Q: Which surface of the target does the binder cover?

A: The site is a patch of beta strands and adjoining loops in the N-terminal part of an AraC family transcriptional regulator from Neorhizobium. It mixes aromatic, aliphatic and charged side chains. All structures and binding effects here come from computation, not measurement.

Q: The target sequence is: MATISHAYHRVFDAPFEIERAFDADYLLYASAGIFVLDIGDRRWMLPPQRAALIARGTVIAVRSNGAATASSVLFGDREFEAPLPACRVFGLSDLARQMILHVMRWDTGRPSCDETANAFFRALASVAADLAAEEDETWLPKPQSPAMAVAVERMLEDLDRDLDFGSLAEASRLSERTLARKFDAELGMSFRDFRHRARMVRAKEMLLAGREPITEIGLACGFESTSSFIKAFRTFAGTTPRQYRVGKAG

The starting minibinder, 65 residues long, is: MTKEEIEKRAKEILEFFGDFSTMSAEELEKAGVNYIKVADDAVLFIEDGVKKLEYKGNLIEVKLD

Predicted structure:
């Protein structure tokens, strides 16, 4: 049975986690709240400034620690010219966000012969594909064991500080040797490299979400000087923080 | 928690799963749902074609009429 493009709007009143795979290409957007999206060994944060375009058949876990609203789209066959990669996460333009919100009026009950709806979904697919075409790495490796999940959570709470490795091991109830081994085995990188990546991903989130000065974002990400933050961010993202904010936030 | 407390709470907890609590295992599989977790300690899932609830580490088989 061919699926027509339609909206998927769902309010979640409490913390949740759902693991599933849609049989249609899927545009995931949190119109309220923040989703955490896990695919394989990668984890993304999806605040209202971001969306994810996900290929059919991809197993995803979507989670929120509080109330959230999914305002999402399931695309019909052939809405995209080429097969999608498993996942692309991208910053939403104001236009794309308003298009997503607009199509929420057309759920599975919509007539397939409604050419206004069909045209809107085709346009939205094109806009989403364009936004998703420019890769913007914002994922973190996902911890695989409960002990490593504790360690990662603890570190992410204190990115603005120089939390030492011994303190992290103690908080996780692991020896330093075991913790270091788990960083390599589960996350594919050292503690230092993971923290650096987490700081850069947090900087991208702050640049998209608000108007905080670059100096304040650098401090929030654990940098003692703005110049060191700008240098690190340029190496990581390929652009300066200012250029990133203008180019991605729109 | 005692076994009796867990079973009594299971019925209350299923209400938090909304539409998913009333769907059969086959319907959930067709929807591509592997599991649903609510409040960090209640997980609704399918194992061997049977819908099950795990609450605070206790496995409860869920019979839906």
């Amino acid at each position: 049975m061919a699926t027509i493009s339609h909206a998927y709007h769902r309010v979640f009143d409490a913390p949740f986690e759902i693991e599933r795979a849609f049989d249609a290409d899927y545009l995931l957007y949190a119109s309220a709240g923040i989703f955490v999206l896990d695919i394989g060994d990668r984890r993304w944060m999806l605040p209202p400034q971001r969306a994810a375009l996900i290929a059919r058949g991809t197993v995803i876990a979507v989670r929120s620690n509080g109330a959230a609203t999914a305002s999402s789209v399931l695309f019909g066959d052939r809405e995209f010219e080429a097969p999608l990669p498993a996942c692309r996460v991208f910053g939403l333009s104001d236009l794309a966000r308003q298009m997503i919100l607009h199509v929420m009026r057309w759920d599975t009950g919509r007539p397939s012969c409604d050419e206004t709806a069909n045209a809107f979904f085709r346009a939205l697919a094109s806009v989403a594909a364009d936004l998703a075409a420019e890769e913007d790495e914002t994922w973190l490796p996902k911890p695989q064991s409960p002990a490593m999940a504790v360690a990662v959570e603890r570190m992410l709470e204190d990115l603005d500080r120089d939390l030492d490795f011994g303190s992290l091991a103690e908080a996780s109830r692991l020896s330093e040797r075991t913790l270091a081994r788990k960083f390599d085995a589960e996350l594919g990188m050292s503690f230092r490299d993971f923290r650096h990546r987490a700081r850069m991903v947090r900087a991208k989130e702050m640049l998209l979400a608000g108007r905080e000065p670059i100096t304040e974002i650098g401090l929030a990400c654990g940098f003692e000087s703005t110049s060191s933050f700008i240098k690190a961010f340029r190496t990581f993202a390929g652009t300066t923080p200012r250029q990133y904010r203008v180019g991605k936030a729109g | 928690m005692t076994k009796e407390e867990i079973e009594k709470r299971a019925k209350e907890i299923l209400e938090f799963f909304g539409d998913f609590s009333t769907m059969s295992a086959e319907e959930l599989e067709k929807a591509g749902v592997n599991y649903i977790k609510v409040a960090d300690d209640a997980v609704l899932f399918i194992e061997d074609g049977v819908k099950k609830l795990e609450y605070k580490g206790n496995l409860i088989e869920v019979k839906l009429d």

Substitutions are always in the binder, and each design is compared with the baseline, the best so far. What does Y35E do?

A: Predicted binding is reduced. A negative charge replaces an aromatic ring in the binder's first strand. Neither this design nor the start has a reliable placement on the target, so contacts cannot explain the drop.

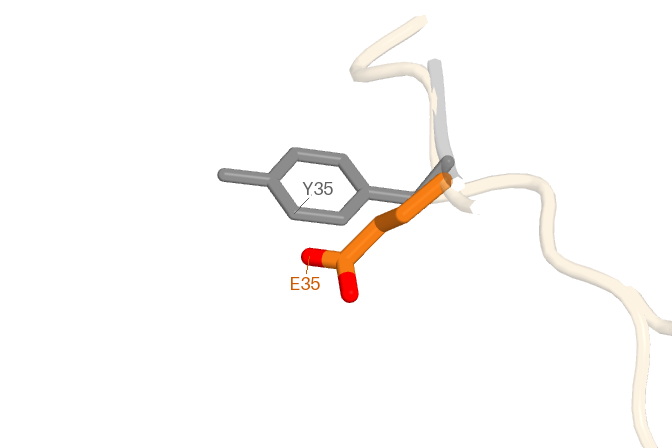
Y35E, with the old binder overlaid on the new pose, the old side chain gray and the new one orange; target residues, blue in close-ups, are too distant to appear. Throughout, dashed lines are the polar contacts of just the one model drawn; the description keeps to bonds found in a majority of the models.

Q: What about G32L, V33Y and Y35N together?

A: Predicted affinity falls. The loop before the first strand gains two bulkier side chains, and the strand loses its tyrosine. The binder's position remains uncertain, and the three effects cannot be separated.

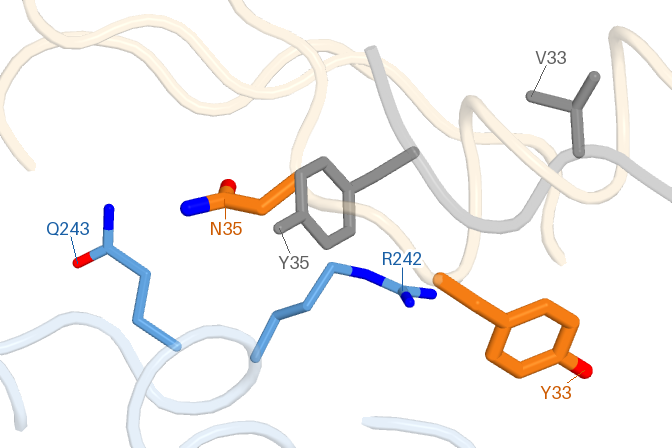
V33Y and Y35N with target R242 and Q243, the old binder overlaid on the new pose.

Q: And A31S with I36K?

A: The pair is inferior by the score. It puts a hydroxyl in the second helix and a charge in place of a hydrophobic strand residue, with no dependable pose to interpret.

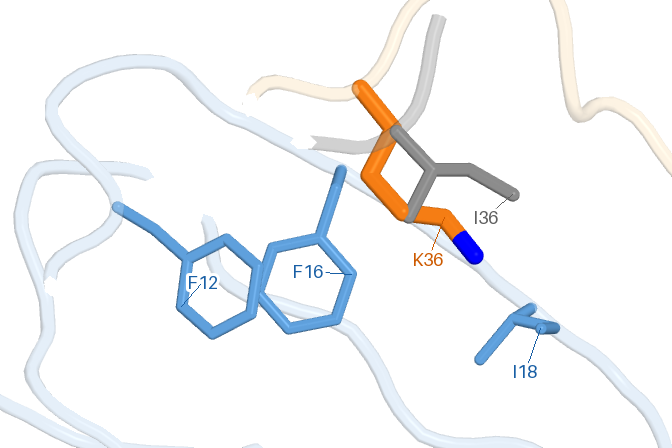
I36K with target F12, F16 and I18, the old binder overlaid on the new pose.

Q: How does A31N with Y35D fare?

A: It is predicted to weaken binding, and the binder is still unsettled. Every design so far with a smaller polar residue at binder position 35 loses ground, though only Y35E isolates that position.

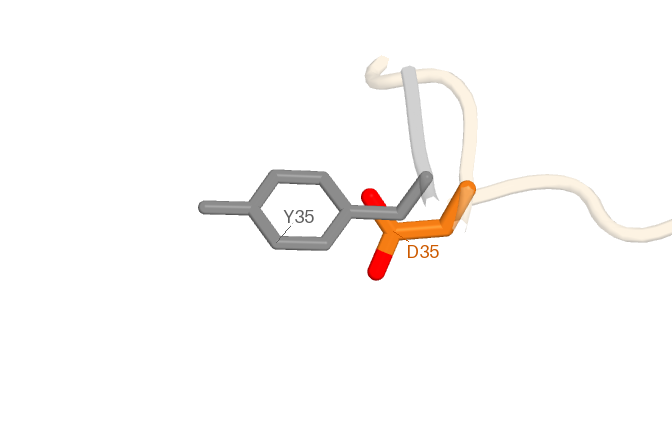
Y35D, the old binder overlaid on the new pose, with no target residue near enough to draw.

Q: What happens with V33T and K37P?

A: Predicted binding is reduced. Proline lacks the backbone NH used in strand pairing, a possible cost in the first strand, but there are no trustworthy contacts to check. The starting design remains the baseline.

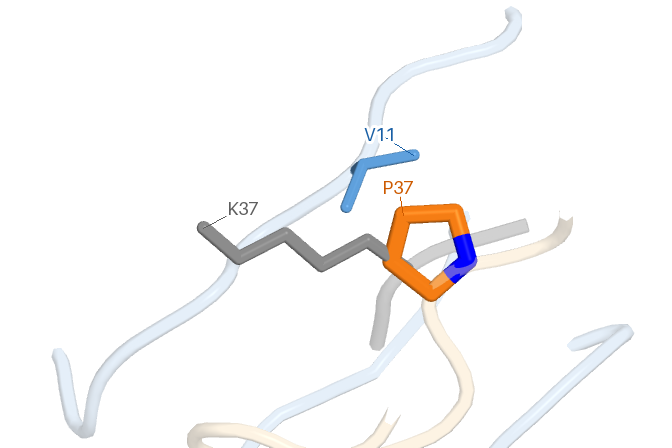
K37P with target V11, the old binder overlaid on the new pose.

Q: What does N34S do?

A: Predicted binding is improved, and the binder now has a confident pose. S34, in the first strand, packs against target E19 and hydrogen bonds to it, including backbone to backbone. Binder Y35 and K37 also pair their backbones with target E19 and E17, so the two proteins join strand to strand. Serine may suit this junction because it is small and offers a hydroxyl to the glutamate. This becomes the baseline.

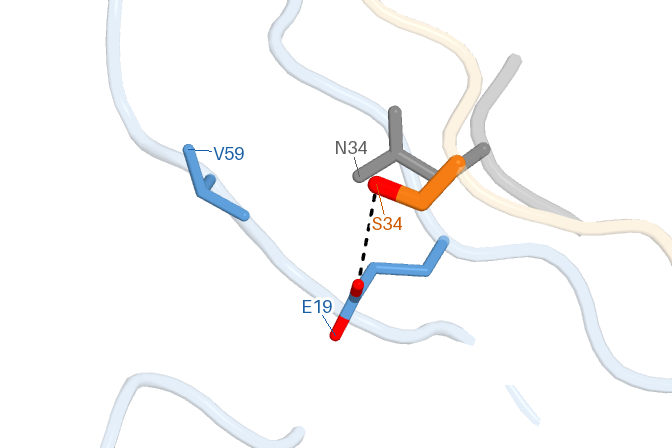
N34S with target E19 and V59.

Q: How about E15Q, F17Y and G32S?

A: Predicted affinity falls, and the pose becomes uncertain. In the baseline's first helix, E15 only grazes target Y8 and R10, while F17 nestles among target F16, I18, F22, Y26 and V62. Loop residue G32 makes a backbone hydrogen bond with target A21. An added hydroxyl may fit poorly in that hydrophobic cluster, or the loop may need glycine's flexibility; neither idea is isolated.

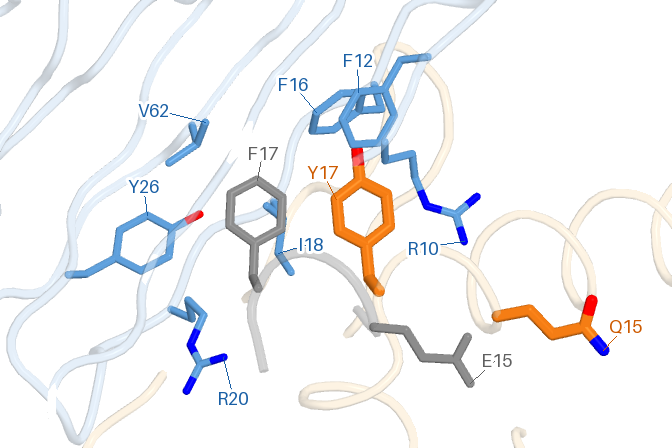
F17Y and E15Q overlaid on the baseline pose, with target residues including R10, F16, I18, Y26 and V62.

Q: And E15T, G32Y and V38G?

A: Predicted binding is greatly reduced, with no reliable pose left. E15 and strand residue V38 make only light contact in the baseline, the latter with target P15. Tyrosine at 32 could disturb the loop's bond to target A21, and glycine at 38 could loosen the strand, but the blame cannot be divided.

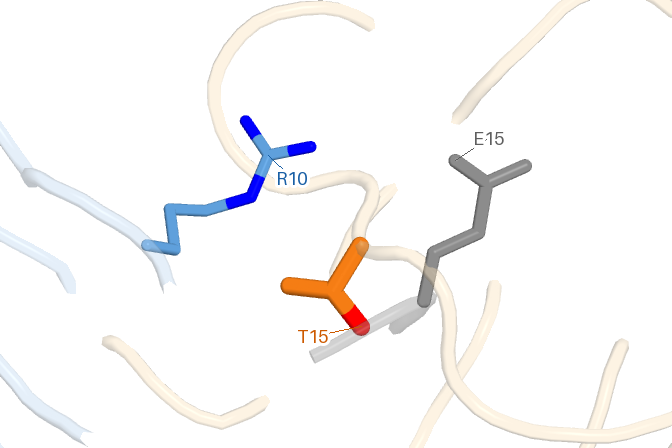
E15T overlaid on the baseline pose, with target R10.

Q: What does K37Y do alone?

A: Predicted affinity falls sharply. K37 lies against target E17 and pairs with its backbone, whereas the tyrosine design cannot be placed confidently. The likely lesson is that a flexible, positive side chain suits this acidic neighbor better than a neutral ring.

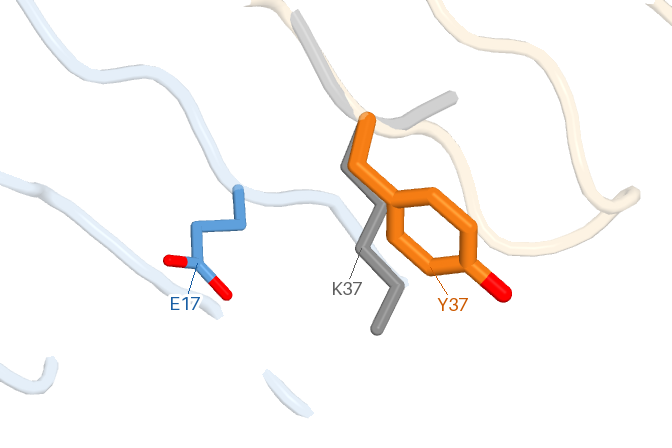
K37Y with target E17.

Q: What if Y35W accompanies K37Y?

A: That design is inferior to the baseline by the score, and it too lacks a settled pose. Binder Y35 packs against target E17 and E19 and hydrogen bonds to E17. Tryptophan is larger and lacks the hydroxyl, but K37Y is damaging by itself, so this says little against tryptophan.

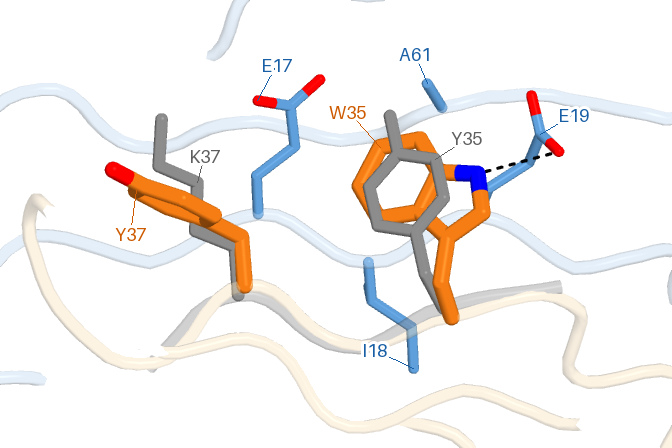
Y35W and K37Y with target E17, I18, E19 and A61.

Q: How do E7I, D19S and K37R fare?

A: Together they are predicted to strengthen binding, and all three enter the baseline. R37 keeps lysine's backbone pairing and packing with target E17 and adds a salt bridge to it. Binder position 7, in the first helix, has no lasting target contact either way. In the loop after that helix, D19S trades a hydrogen bond and packing with target T108 for a faint touch. The salt bridge is a plausible source of the gain, though it is not tested alone.

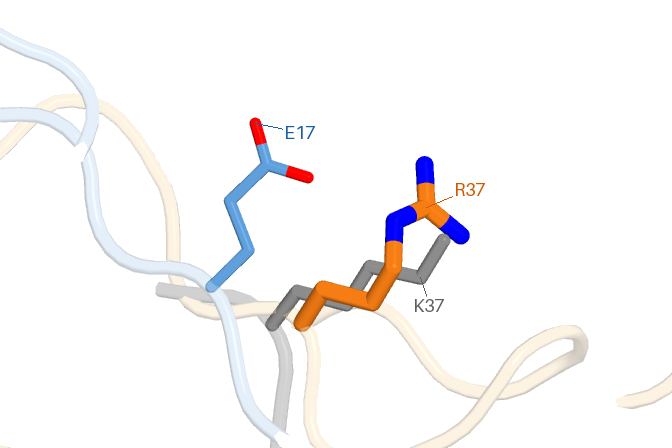
K37R with target E17.

Q: What about E15D with K51L?

A: Predicted affinity rises, and both are carried forward. Where E15 merely brushes target R10, D15 hydrogen bonds to it through its own backbone. The shorter side chain keeps the negative charge and may let the helix sit closer. Binder position 51, in the third strand, has no consistent target contact, although an indirect contribution remains possible.

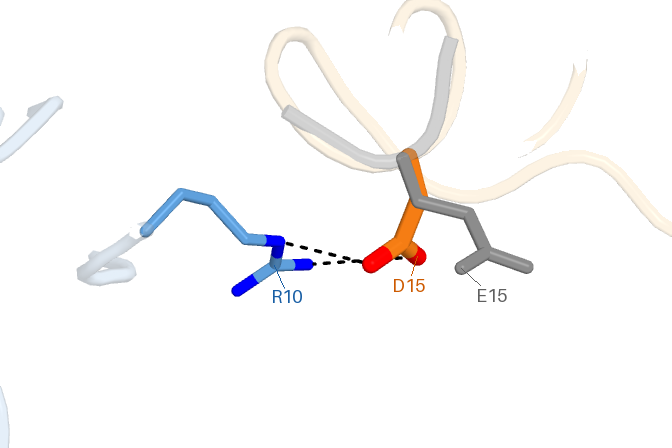
E15D with target R10.

Q: And F16Y with I36V?

A: Predicted binding is essentially unchanged, so the baseline stays. Binder F16, in the first helix, packs against target R10, F12, F16, F35 and A70. Tyrosine loses target F16 and F35 but reaches Y8 and H9, and hydrogen bonds to S72 and the backbone of A70. These gains and losses may cancel. Binder V36 rests on target I18, as isoleucine does.

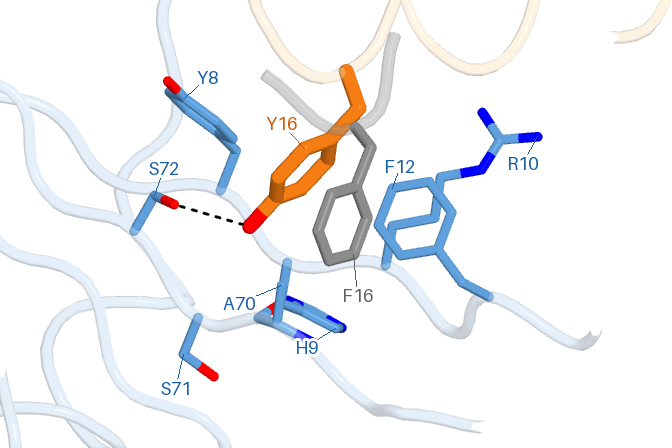
F16Y with target residues including Y8, H9, R10, F12, A70 and S72.

Q: What happens with G32Y, V33Q and S34R?

A: They are predicted to weaken binding greatly, and the placement becomes unreliable. In the baseline, these three residues meet target A21, R20 and E19 respectively. Larger side chains may crowd the approach to the paired strands. Arginine beside target E19 looks attractive by charge, but that is not enough in this combination.

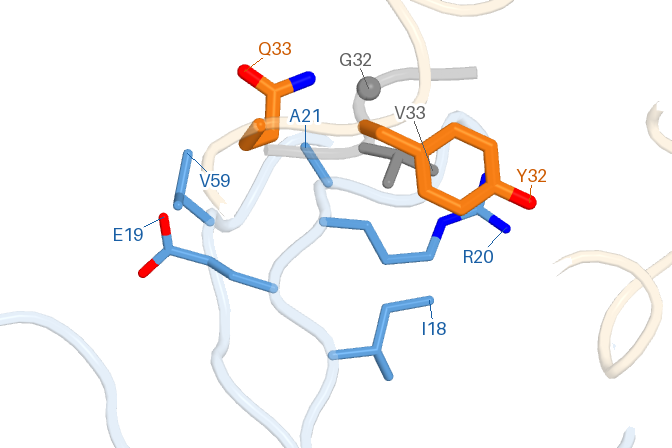
V33Q and G32Y overlaid on the baseline pose, with target I18, E19, R20, A21 and V59.

Q: How does F20L with A31M do?

A: It is superior by the score and becomes the baseline. Loop residue L20 gives up phenylalanine's slight contact with target R20, while M31 keeps alanine's backbone hydrogen bond to that arginine. Elsewhere, binder E12 gains packing against target F12. A small shift in fit may be responsible, since the substituted residues' own contacts do not explain the gain.

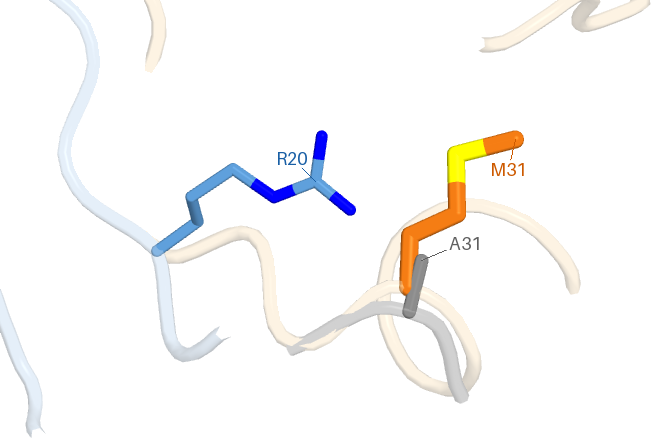
A31M with target R20.

Q: What about R9K, G18S and M31A?

A: Predicted binding is much reduced. K9, in the first helix, retains the salt bridge to target D13, and A31 retains the backbone bond to target R20. Loop residue S18 exchanges glycine's light contact with target Y8 and R10 for a hydrogen bond to R20. However, binder E12 and I13 lose their packing on target F12, and D15 loses its backbone bond to R10, while binder F16 picks up target Y8, H9 and L28. This suggests the helix shifts to a poorer fit, though the responsible substitution is unclear.

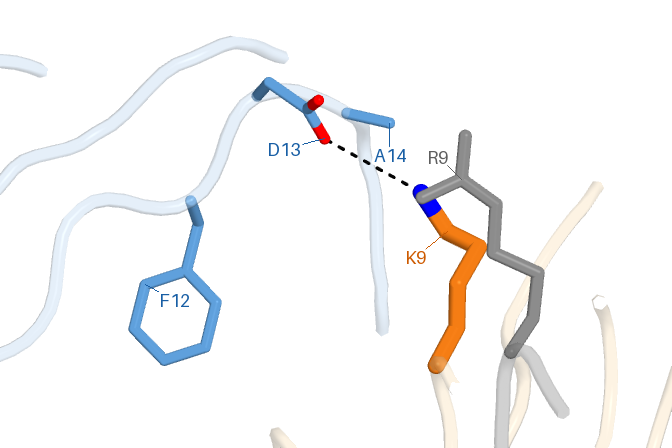
R9K with target F12, D13 and A14.

Q: And E12T, D15E and R37E?

A: Predicted affinity falls steeply. E37 keeps the backbone pairing but replaces the salt bridge to target E17 with a close approach of like charges. In this baseline D15 has both a backbone bond and a salt bridge to target R10, and E15 loses both. T12 still packs on target F12. Binder R9 also loses its bridge to target D13, and binder F16 loses target V11 and A68, despite new contacts with target Y8 and R20 elsewhere in the interface. Disrupted charge pairing probably matters, but no single substitution is isolated.

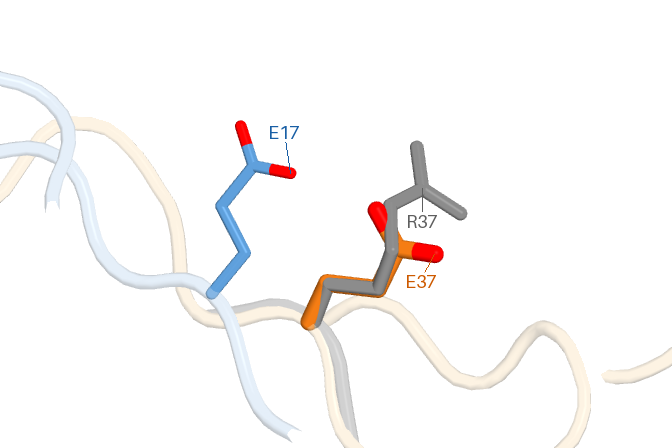
R37E with target E17.

Q: Which design is best overall?

A: The one carrying E7I, E15D, D19S, F20L, A31M, N34S, K37R and K51L. It has a confident interface, and its predicted binding is greatly improved over the start.

Its sequence is: MTKEEIIKRAKEILDFFGSLSTMSAEELEKMGVSYIRVADDAVLFIEDGVLKLEYKGNLIEVKLD

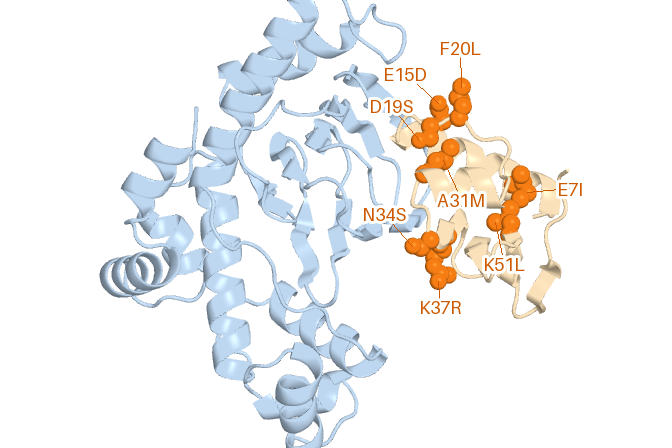
The final complex, with the target pale blue, the binder pale orange and side chains that differ from the start as orange spheres.

Q: What does this target want from a binder?

A: The predictions favor a strand paired with target E17 through E19. On the binder, that means a small serine at 34, tyrosine at 35, a branched hydrophobic residue at 36 against target I18, and a positive residue at 37, with arginine reaching target E17. G32 and V33 lead into that strand along target A21 and R20.

They also favor a helix that lays binder I13, F16 and F17 on the hydrophobic patch around target F12, F16 and I18, with tyrosine apparently tolerated at binder position 16. At its edge, binder R9 pairs with target D13, and binder D15 with target R10.

The clearest things to avoid are tyrosine at binder position 37 and glutamate at 35. With less certainty, because they appear only in combinations, the predictions also disfavor a negative charge at 37, bulky replacements at 32 through 34, and changes that shift the helix away from target F12 and R10.